The target was the bacterial UPF0102 protein SAMN05421783_113124.

Target sequence: MSGDAHRPSSGTTDQAVGPRGVGDAKERLAEDYLKRRHLQPIVRNHRCRFGEIDLVMRDGATLVFVEVRYRRSERFGTAAETVDRRKQQRLTAAASHYLQAHPTVLPCRFDVVAVSGEDRIEWIKNAFSVET

Starting nanobody, numbered sequentially along the chain: EVQLLESGGGEVQPGGSLRLSCAASGFTISNVNMSWYRQAPGKQREWVSVIFGDGDTEYAESVKGRFTISRDNAKNTLYLQMSSLRAEDTAVYYCAKPTWIRVPGGYRYFVYWGQGTLVTVKP

The predicted pose of the binder on its target:
Amino acid sequence: MSGDAHRPSSGTTDQAVGPRGVGDAKERLAEDYLKRRHLQPIVRNHRCRFGEIDLVMRDGATLVFVEVRYRRSERFGTAAETVDRRKQQRLTAAASHYLQAHPTVLPCRFDVVAVSGEDRIEWIKNAFSVET
Amino acid sequence: EVQLLESGGGEVQPGGSLRLSCAASGFTISNVNMSWYRQAPGKQREWVSVIFGDGDTEYAESVKGRFTISRDNAKNTLYLQMSSLRAEDTAVYYCAKPTWIRVPGGYRYFVYWGQGTLVTVKP
Repeated sequence: MSGDAHRPSSGTTDQAVGPRGVGDAKERLAEDYLKRRHLQPIVRNHRCRFGEIDLVMRDGATLVFVEVRYRRSERFGTAAETVDRRKQQRLTAAASHYLQAHPTVLPCRFDVVAVSGEDRIEWIKNAFSVET
Repeated sequence: EVQLLESGGGEVQPGGSLRLSCAASGFTISNVNMSWYRQAPGKQREWVSVIFGDGDTEYAESVKGRFTISRDNAKNTLYLQMSSLRAEDTAVYYCAKPTWIRVPGGYRYFVYWGQGTLVTVKP
């Protein structure tokens, strides 16, 4: 089922998890930030049964899978930017699901965008290594 | 060279059971993600199940509660135990190893596929 990846639906929501209004707002902030840095949006909220990719973007000749993190406290900035092994497995599985539906010759990478309480944004390119 | 060889397919009555095997060579199946897919006649190949490197599993809704994915690290073999089979489970079943290859600029995604094994559930 493909929903509107770029529009949160209040009342009749299209998000899969949690407080959807807050998550969508932070995902829009992350997307806008990346667009200002010349990445092109492809899809929001690609979902499958074993995971979700918050944003799929293109950075020139590289396909970028983006995990958006929201933290209320700067105290946990470093921890919020770390993607644990279980989440890495889920993200790479969701990315593989995406790539089977949308084959490409482009190289891919995984980035994290951390959004903090004053909408401060930290962009971590190549946030983790994919086990080969 | 990565190779995947499926076996265990055959004909079965509705409600019956089969166990599919996928013998892997060229890599060690422990701690990596492994998947089963299937392709019914005239349909696109669809995902059935995954076992993650940490041992967690996931299933397509259509097979949840009836199919069990597992692996035997000593035999380097992936299994799919199928129970309560239905006519709609008729398909060629494929073992798959999703693989990420480091290249300049990131990673490329690639899947090694087996040749498949046919499961037929009589109407």

All structures and binding outcomes described here were computed rather than measured.

## Step 1: W100R/R108F

Before W100R/R108F, binder Trp100 lay against target Thr92, Ala95, Ser96, Leu99, Phe110 and Val130, and binder Arg108 hydrogen-bonded to the backbone of target Val105. Predicted affinity fell sharply relative to the parent sequence, the best design so far. No reliable pose emerged, perhaps because a charged side chain suited the largely nonpolar tryptophan site poorly.

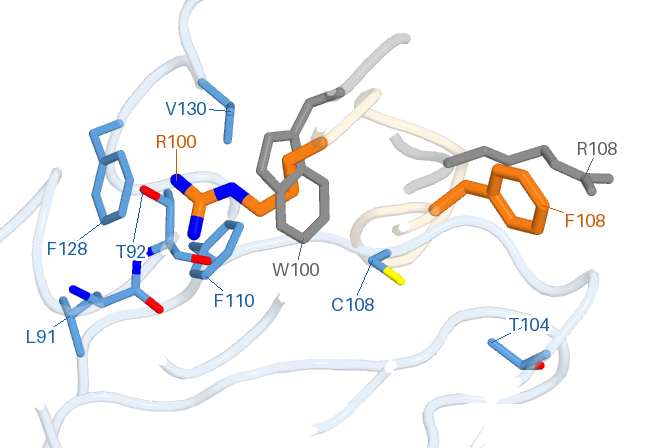
W100R/R108F overlaid on the parent pose near target Thr92, Phe110 and Val130, with old side chains gray, new ones orange and target residues blue. Throughout, dashed lines are the polar contacts of just the one model drawn; the text counts only contacts that most of the models share.

## Step 2: Y107W/R108V

Y107W/R108V replaced binder Arg108 and Tyr107, the latter hydrogen-bonded to the backbones of target Cys108 and Val130 and touching Ser129, Val130 and Thr132. Afterwards, the nanobody was predicted to bind more loosely. The tryptophan kept the Cys108 pairing, but bonds to target Val130 and Val105 disappeared, possibly contributing to the decline.

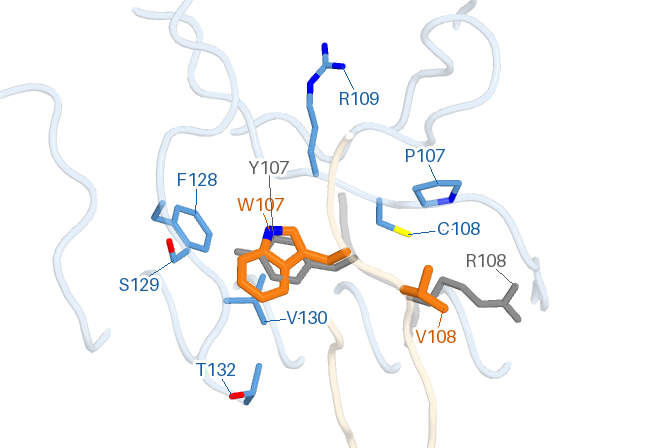
Y107W/R108V beside target Pro107, Cys108, Ser129 and Val130.

## Step 3: Y109K/V111L

Y109K/V111L altered binder Tyr109, which touched target Ser96 and Leu99 and hydrogen-bonded to Gln100, and binder Val111, which grazed that glutamine. The effect was to reduce predicted binding. Leucine remained peripheral, while lysine lost target Gln100, suggesting that a flexible, charged chain covered this helix less well than a ring.

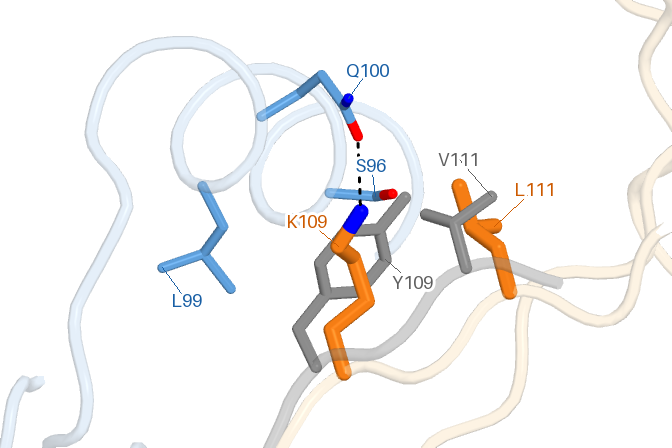
Y109K/V111L beside target Ser96, Leu99 and Gln100.

## Step 4: W100I/R108F

W100I/R108F removed the binder's tryptophan from between target Leu99 and Val130, along with the arginine bonded to Val105. The modelled interaction was severely undermined. The variant could not be placed reliably, hinting that hydrophobicity alone was insufficient at position 100.

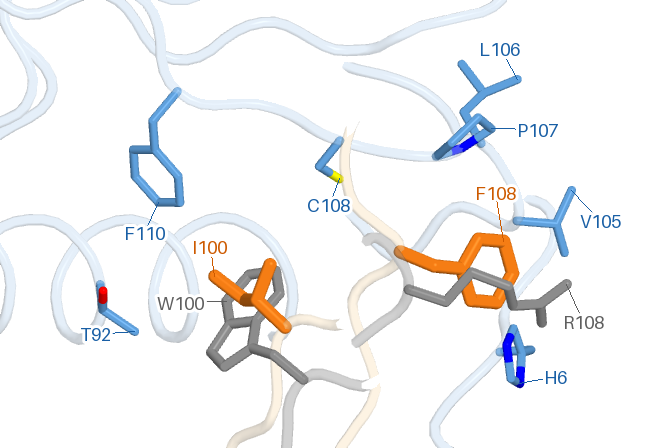
W100I/R108F with target Thr92, Val105, Pro107 and Phe110.

## Step 5: Y107D/R108T

Y107D/R108T exchanged the binder residues bonded to target Cys108, Val130 and Val105. For this variant, computed affinity fell. Aspartate preserved the first two bonds but covered less surface, and threonine made no lasting contact. Either loss could have mattered.

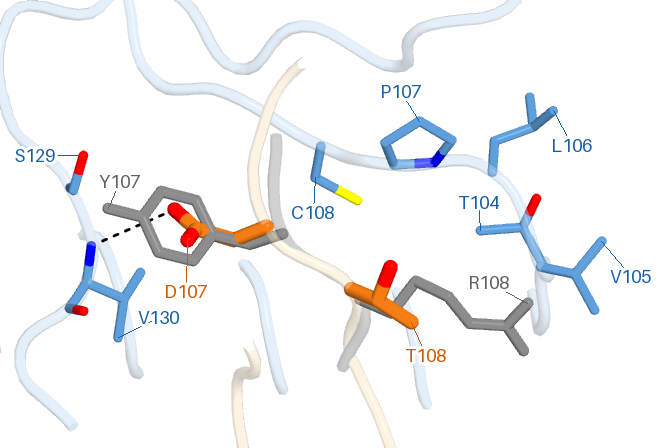
Y107D/R108T near target Val105, Cys108 and Val130.

## Step 6: W100S

W100S changed only the binder tryptophan that spanned target Thr92, Leu99, Phe110 and Val130. After this replacement, much looser binding was predicted, with no dependable pose. This isolated the importance of position 100, where serine was probably too small and polar to fill the site.

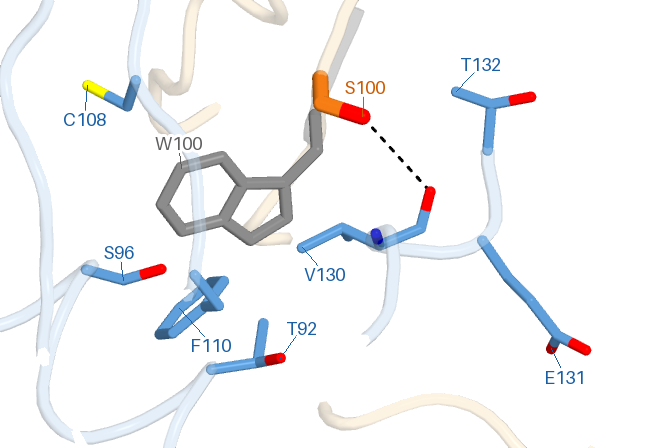
W100S with target Thr92, Ser96, Phe110 and Val130.

## Step 7: Y107W/Y109F

Y107W/Y109F replaced two binder tyrosines that hydrogen-bonded to target Val130 and Gln100, respectively. It did essentially nothing to predicted binding, and the parent sequence was retained. Both bonds vanished while the new rings maintained most of the packing, so neither hydroxyl appeared essential.

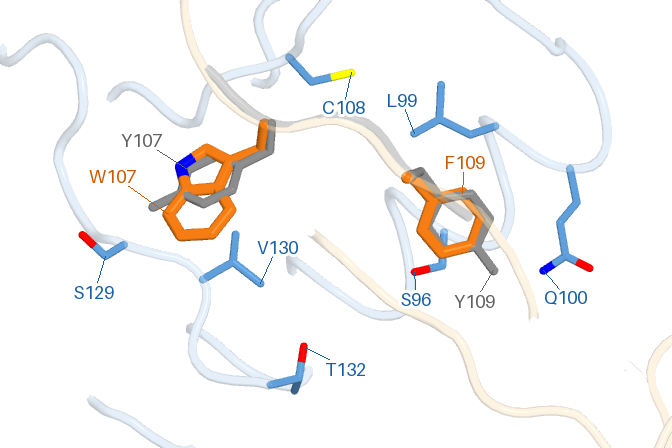
Y107W/Y109F beside target Leu99, Gln100, Cys108 and Val130.

## Step 8: W100E/G106D

W100E/G106D put acids in place of the binder's extensively packed Trp100 and of its Gly106, which brushed target Pro107 and Cys108. As a result, the computed interaction was greatly weakened. No credible pose was found, consistent with the cost of burying a carboxylate among nonpolar residues.

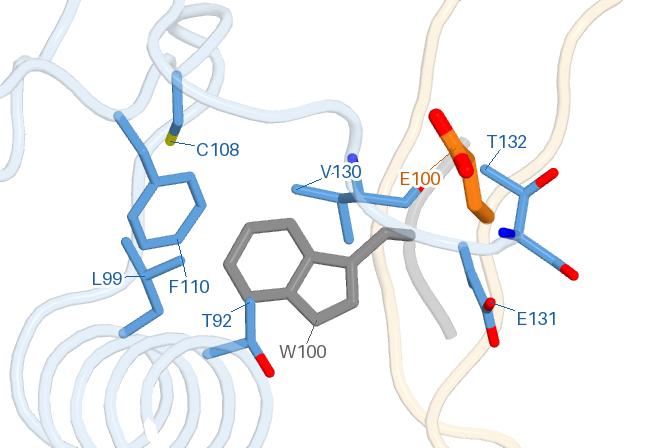
W100E overlaid on the parent pose near target Leu99, Phe110 and Val130.

## Step 9: G106Y/Y109K

G106Y/Y109K changed the binder's glycine near target Pro107 and its tyrosine on target Ser96, Leu99 and Gln100. Predicted affinity dropped below that of the parent sequence. The new tyrosine rested on Pro107 and the lysine bonded to Gln100, but binder Tyr37 lost its own bond to that glutamine. Lysine again seemed unsuitable, although it was never tested alone.

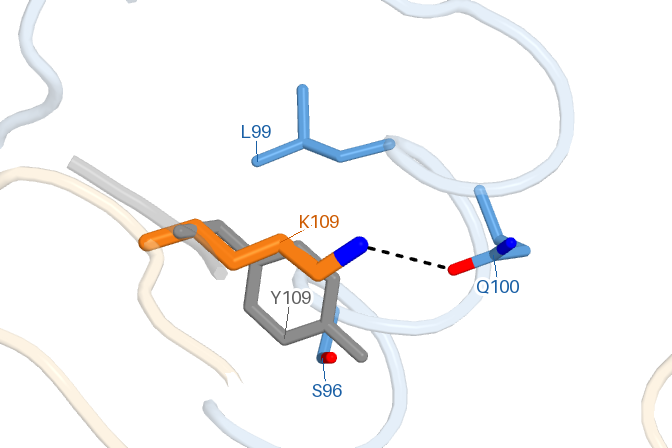
Y109K beside target Ser96, Leu99 and Gln100.

## Step 10: P104L

P104L replaced a binder proline that only skimmed target Pro107. The nanobody was expected to bind as before. Leucine made equally little contact, suggesting a position at the margin of the interface.

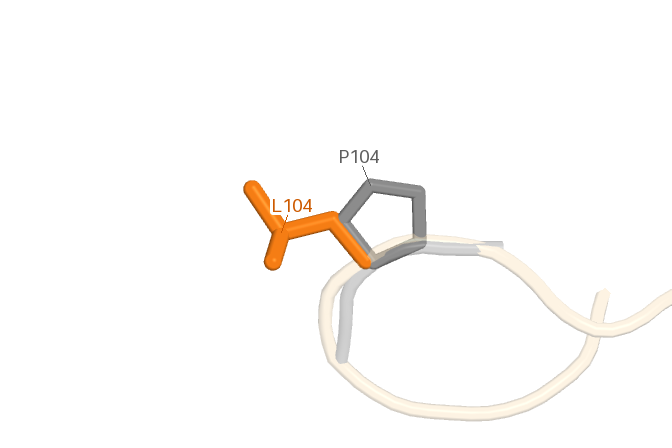
P104L, with no target residue close enough to draw.

## Step 11: I101S/R108F

I101S/R108F altered binder Ile101, which grazed target Thr132, and binder Arg108, bonded to target Val105. The effect on modelled binding was negligible. Serine had no persistent partner, and phenylalanine merely brushed target Val105 and Leu106. The arginine thus seemed dispensable, implicating position 100 in steps 1 and 4.

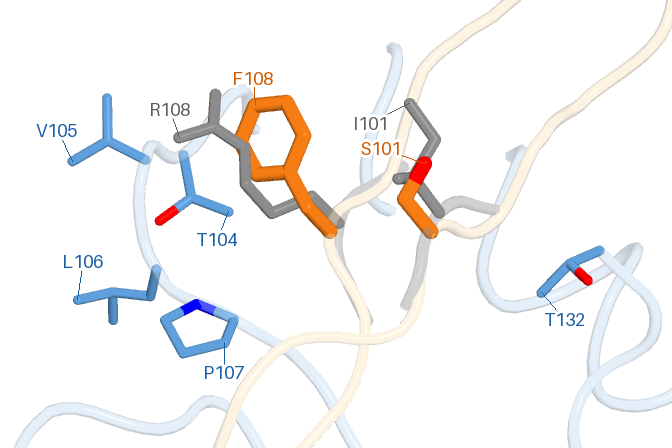
I101S/R108F near target Val105, Leu106 and Thr132.

## Step 12: Y59D

Y59D changed a binder CDR2 residue whose backbone hydrogen-bonded to target Arg49. The predicted interaction was undisturbed, and the starting design remained the parent sequence. Aspartate kept the same bond, as might be expected of a main-chain contact.

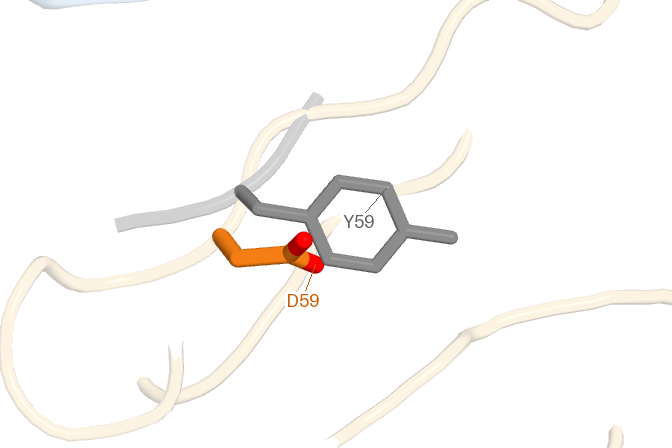
Y59D, with no target residue within drawing distance.

## Step 13: P98W

P98W replaced a binder CDR3 proline that had no stable contact with the target. For this variant, predicted affinity rose, and it became the parent sequence. Trp98 reached target Phe50, while binder Trp100 exchanged packing against target Ser96 for a hydrogen bond. The large ring probably extended the nonpolar cluster that binder Trp47, Val50 and Phe52 formed around target Phe50.

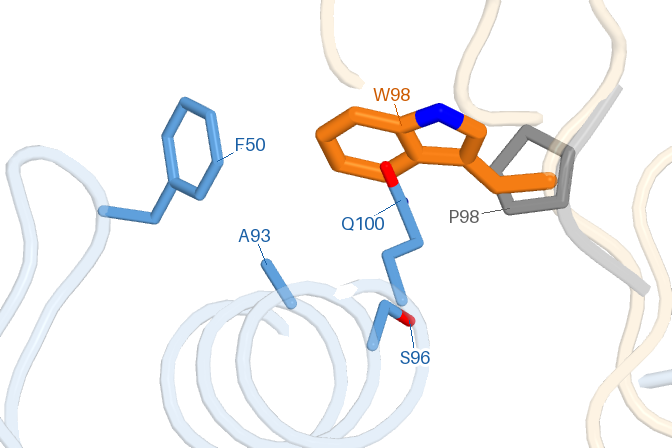
P98W beside target Phe50, Ala93, Ser96 and Gln100.

## Step 14: Y107F/Y109H

Y107F/Y109H exchanged the binder tyrosines lying on target Ser129, Val130 and Thr132 and on Ser96 and Leu99, the second also bonded to Gln100. Afterwards, the nanobody was predicted to bind more tightly, and both replacements were carried forward. Phe107 kept its backbone pairing with target Cys108 and reached Glu131, while His109 hydrogen-bonded to target Ser96. A compact polar ring may have suited the helix, but neither replacement could be credited alone.

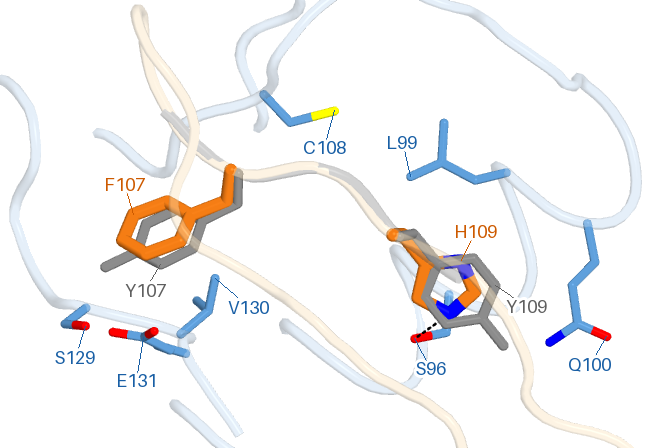
Y107F/Y109H beside target Ser96, Leu99, Cys108, Val130 and Glu131.

## Step 15: D56E/W100L

D56E/W100L altered binder Asp56, salt-bridged to target Arg86 and Arg90, and binder Trp100, seated against target Leu99, Phe110 and Val130. It reduced predicted binding drastically. The pose shifted: glutamate met target Phe50 instead of the arginines, and leucine made only glancing contacts. Earlier steps pointed to the missing ring, though the lost salt bridges may have contributed.

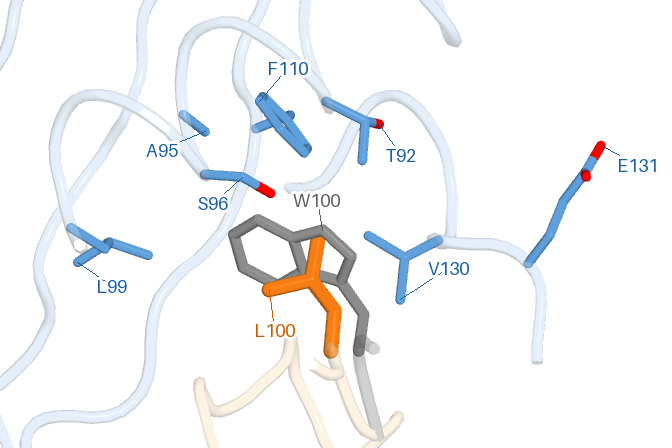
W100L near target Thr92, Ser96, Leu99 and Val130.

## Step 16: N33Y/F107Q

N33Y/F107Q replaced binder Asn33, which scarcely reached target Gln89 and Ala93, and binder Phe107, which lay along target Ser129 to Glu131. The computed interaction was about as strong as before, and neither replacement was kept. Tyrosine settled against target Gln89 and Thr92, while glutamine bonded to the Cys108 and Val130 backbones. Position 107 appeared tolerant, unless a gain and a loss had cancelled.

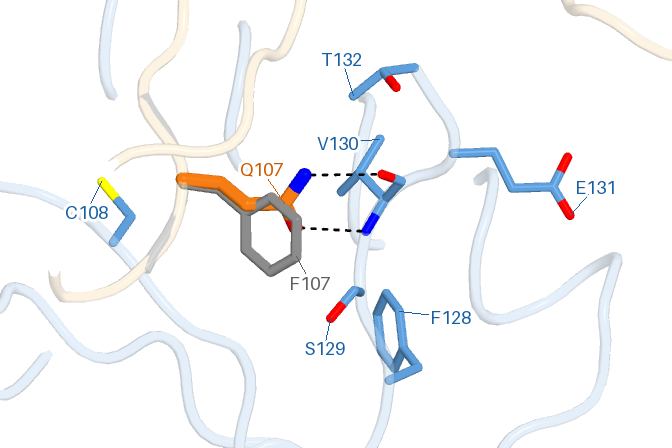
F107Q beside target Cys108, Ser129, Val130 and Glu131.

## Step 17: N33F/W100F

N33F/W100F changed the same lightly engaged asparagine and binder Trp100, which by then supplemented its packing with bonds to target Ser96 and Thr132. Predicted affinity rose, and the variant was adopted. Phe33 covered target Gln89, Thr92 and Ala93, Phe100 touched target Thr92, Ser96 and Val130, and binder Phe107 gained packing against target Phe65 and Cys108. The smaller ring at position 100 may have preserved aromatic contact while making room for Phe107, although the two replacements were not separated.

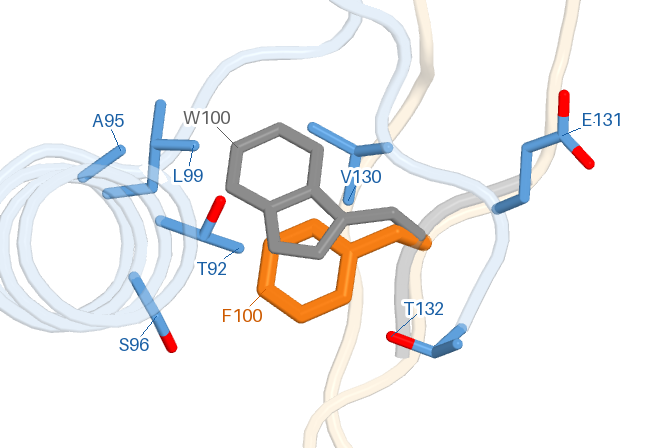
W100F beside target Thr92, Ser96, Leu99 and Val130.

## The resulting design

The best design carried N33F/P98W/W100F/Y107F/Y109H. It was predicted to bind far better than the starting nanobody, through a confidently modelled interface.

Final sequence: EVQLLESGGGEVQPGGSLRLSCAASGFTISNVFMSWYRQAPGKQREWVSVIFGDGDTEYAESVKGRFTISRDNAKNTLYLQMSSLRAEDTAVYYCAKWTFIRVPGGFRHFVYWGQGTLVTVKP

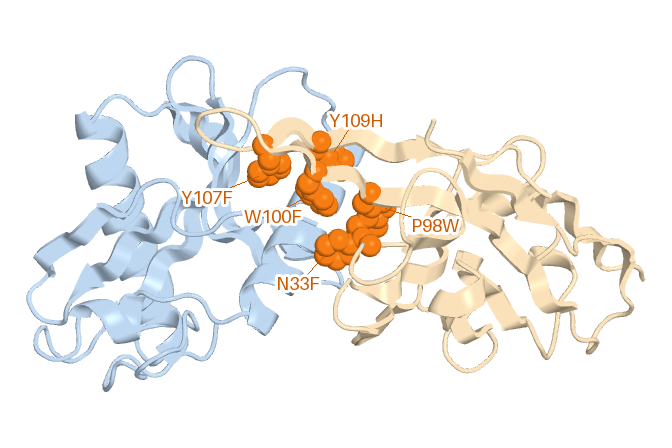
The final complex, with the target pale blue, the binder pale orange and the changed side chains as orange spheres.

The predictions favored aromatic coverage of the target helix from Gln89 to Gln100 and the surfaces beside it. On the binder, this meant an aromatic ring at position 100, tryptophan at 98 against target Phe50 and, on evidence from paired replacements, phenylalanine at 33 and 107 and histidine at 109. Position 107 kept its backbone pairing with target Cys108 with every side chain tried. Binder Trp47, Val50 and Phe52 packed around target Phe50, and binder Asp56, Glu58 and Glu61 complemented target Arg86, Arg90 and Arg49, although these contacts went largely untested.

The predictions most strongly disfavored nonaromatic residues at binder position 100, whether charged, small or aliphatic. Lysine at 109 and the β-branched valine and threonine at 108 also appeared only in variants with weaker predicted binding, always alongside another replacement. Positions 59, 101 and 104 seemed indifferent to the replacements tried.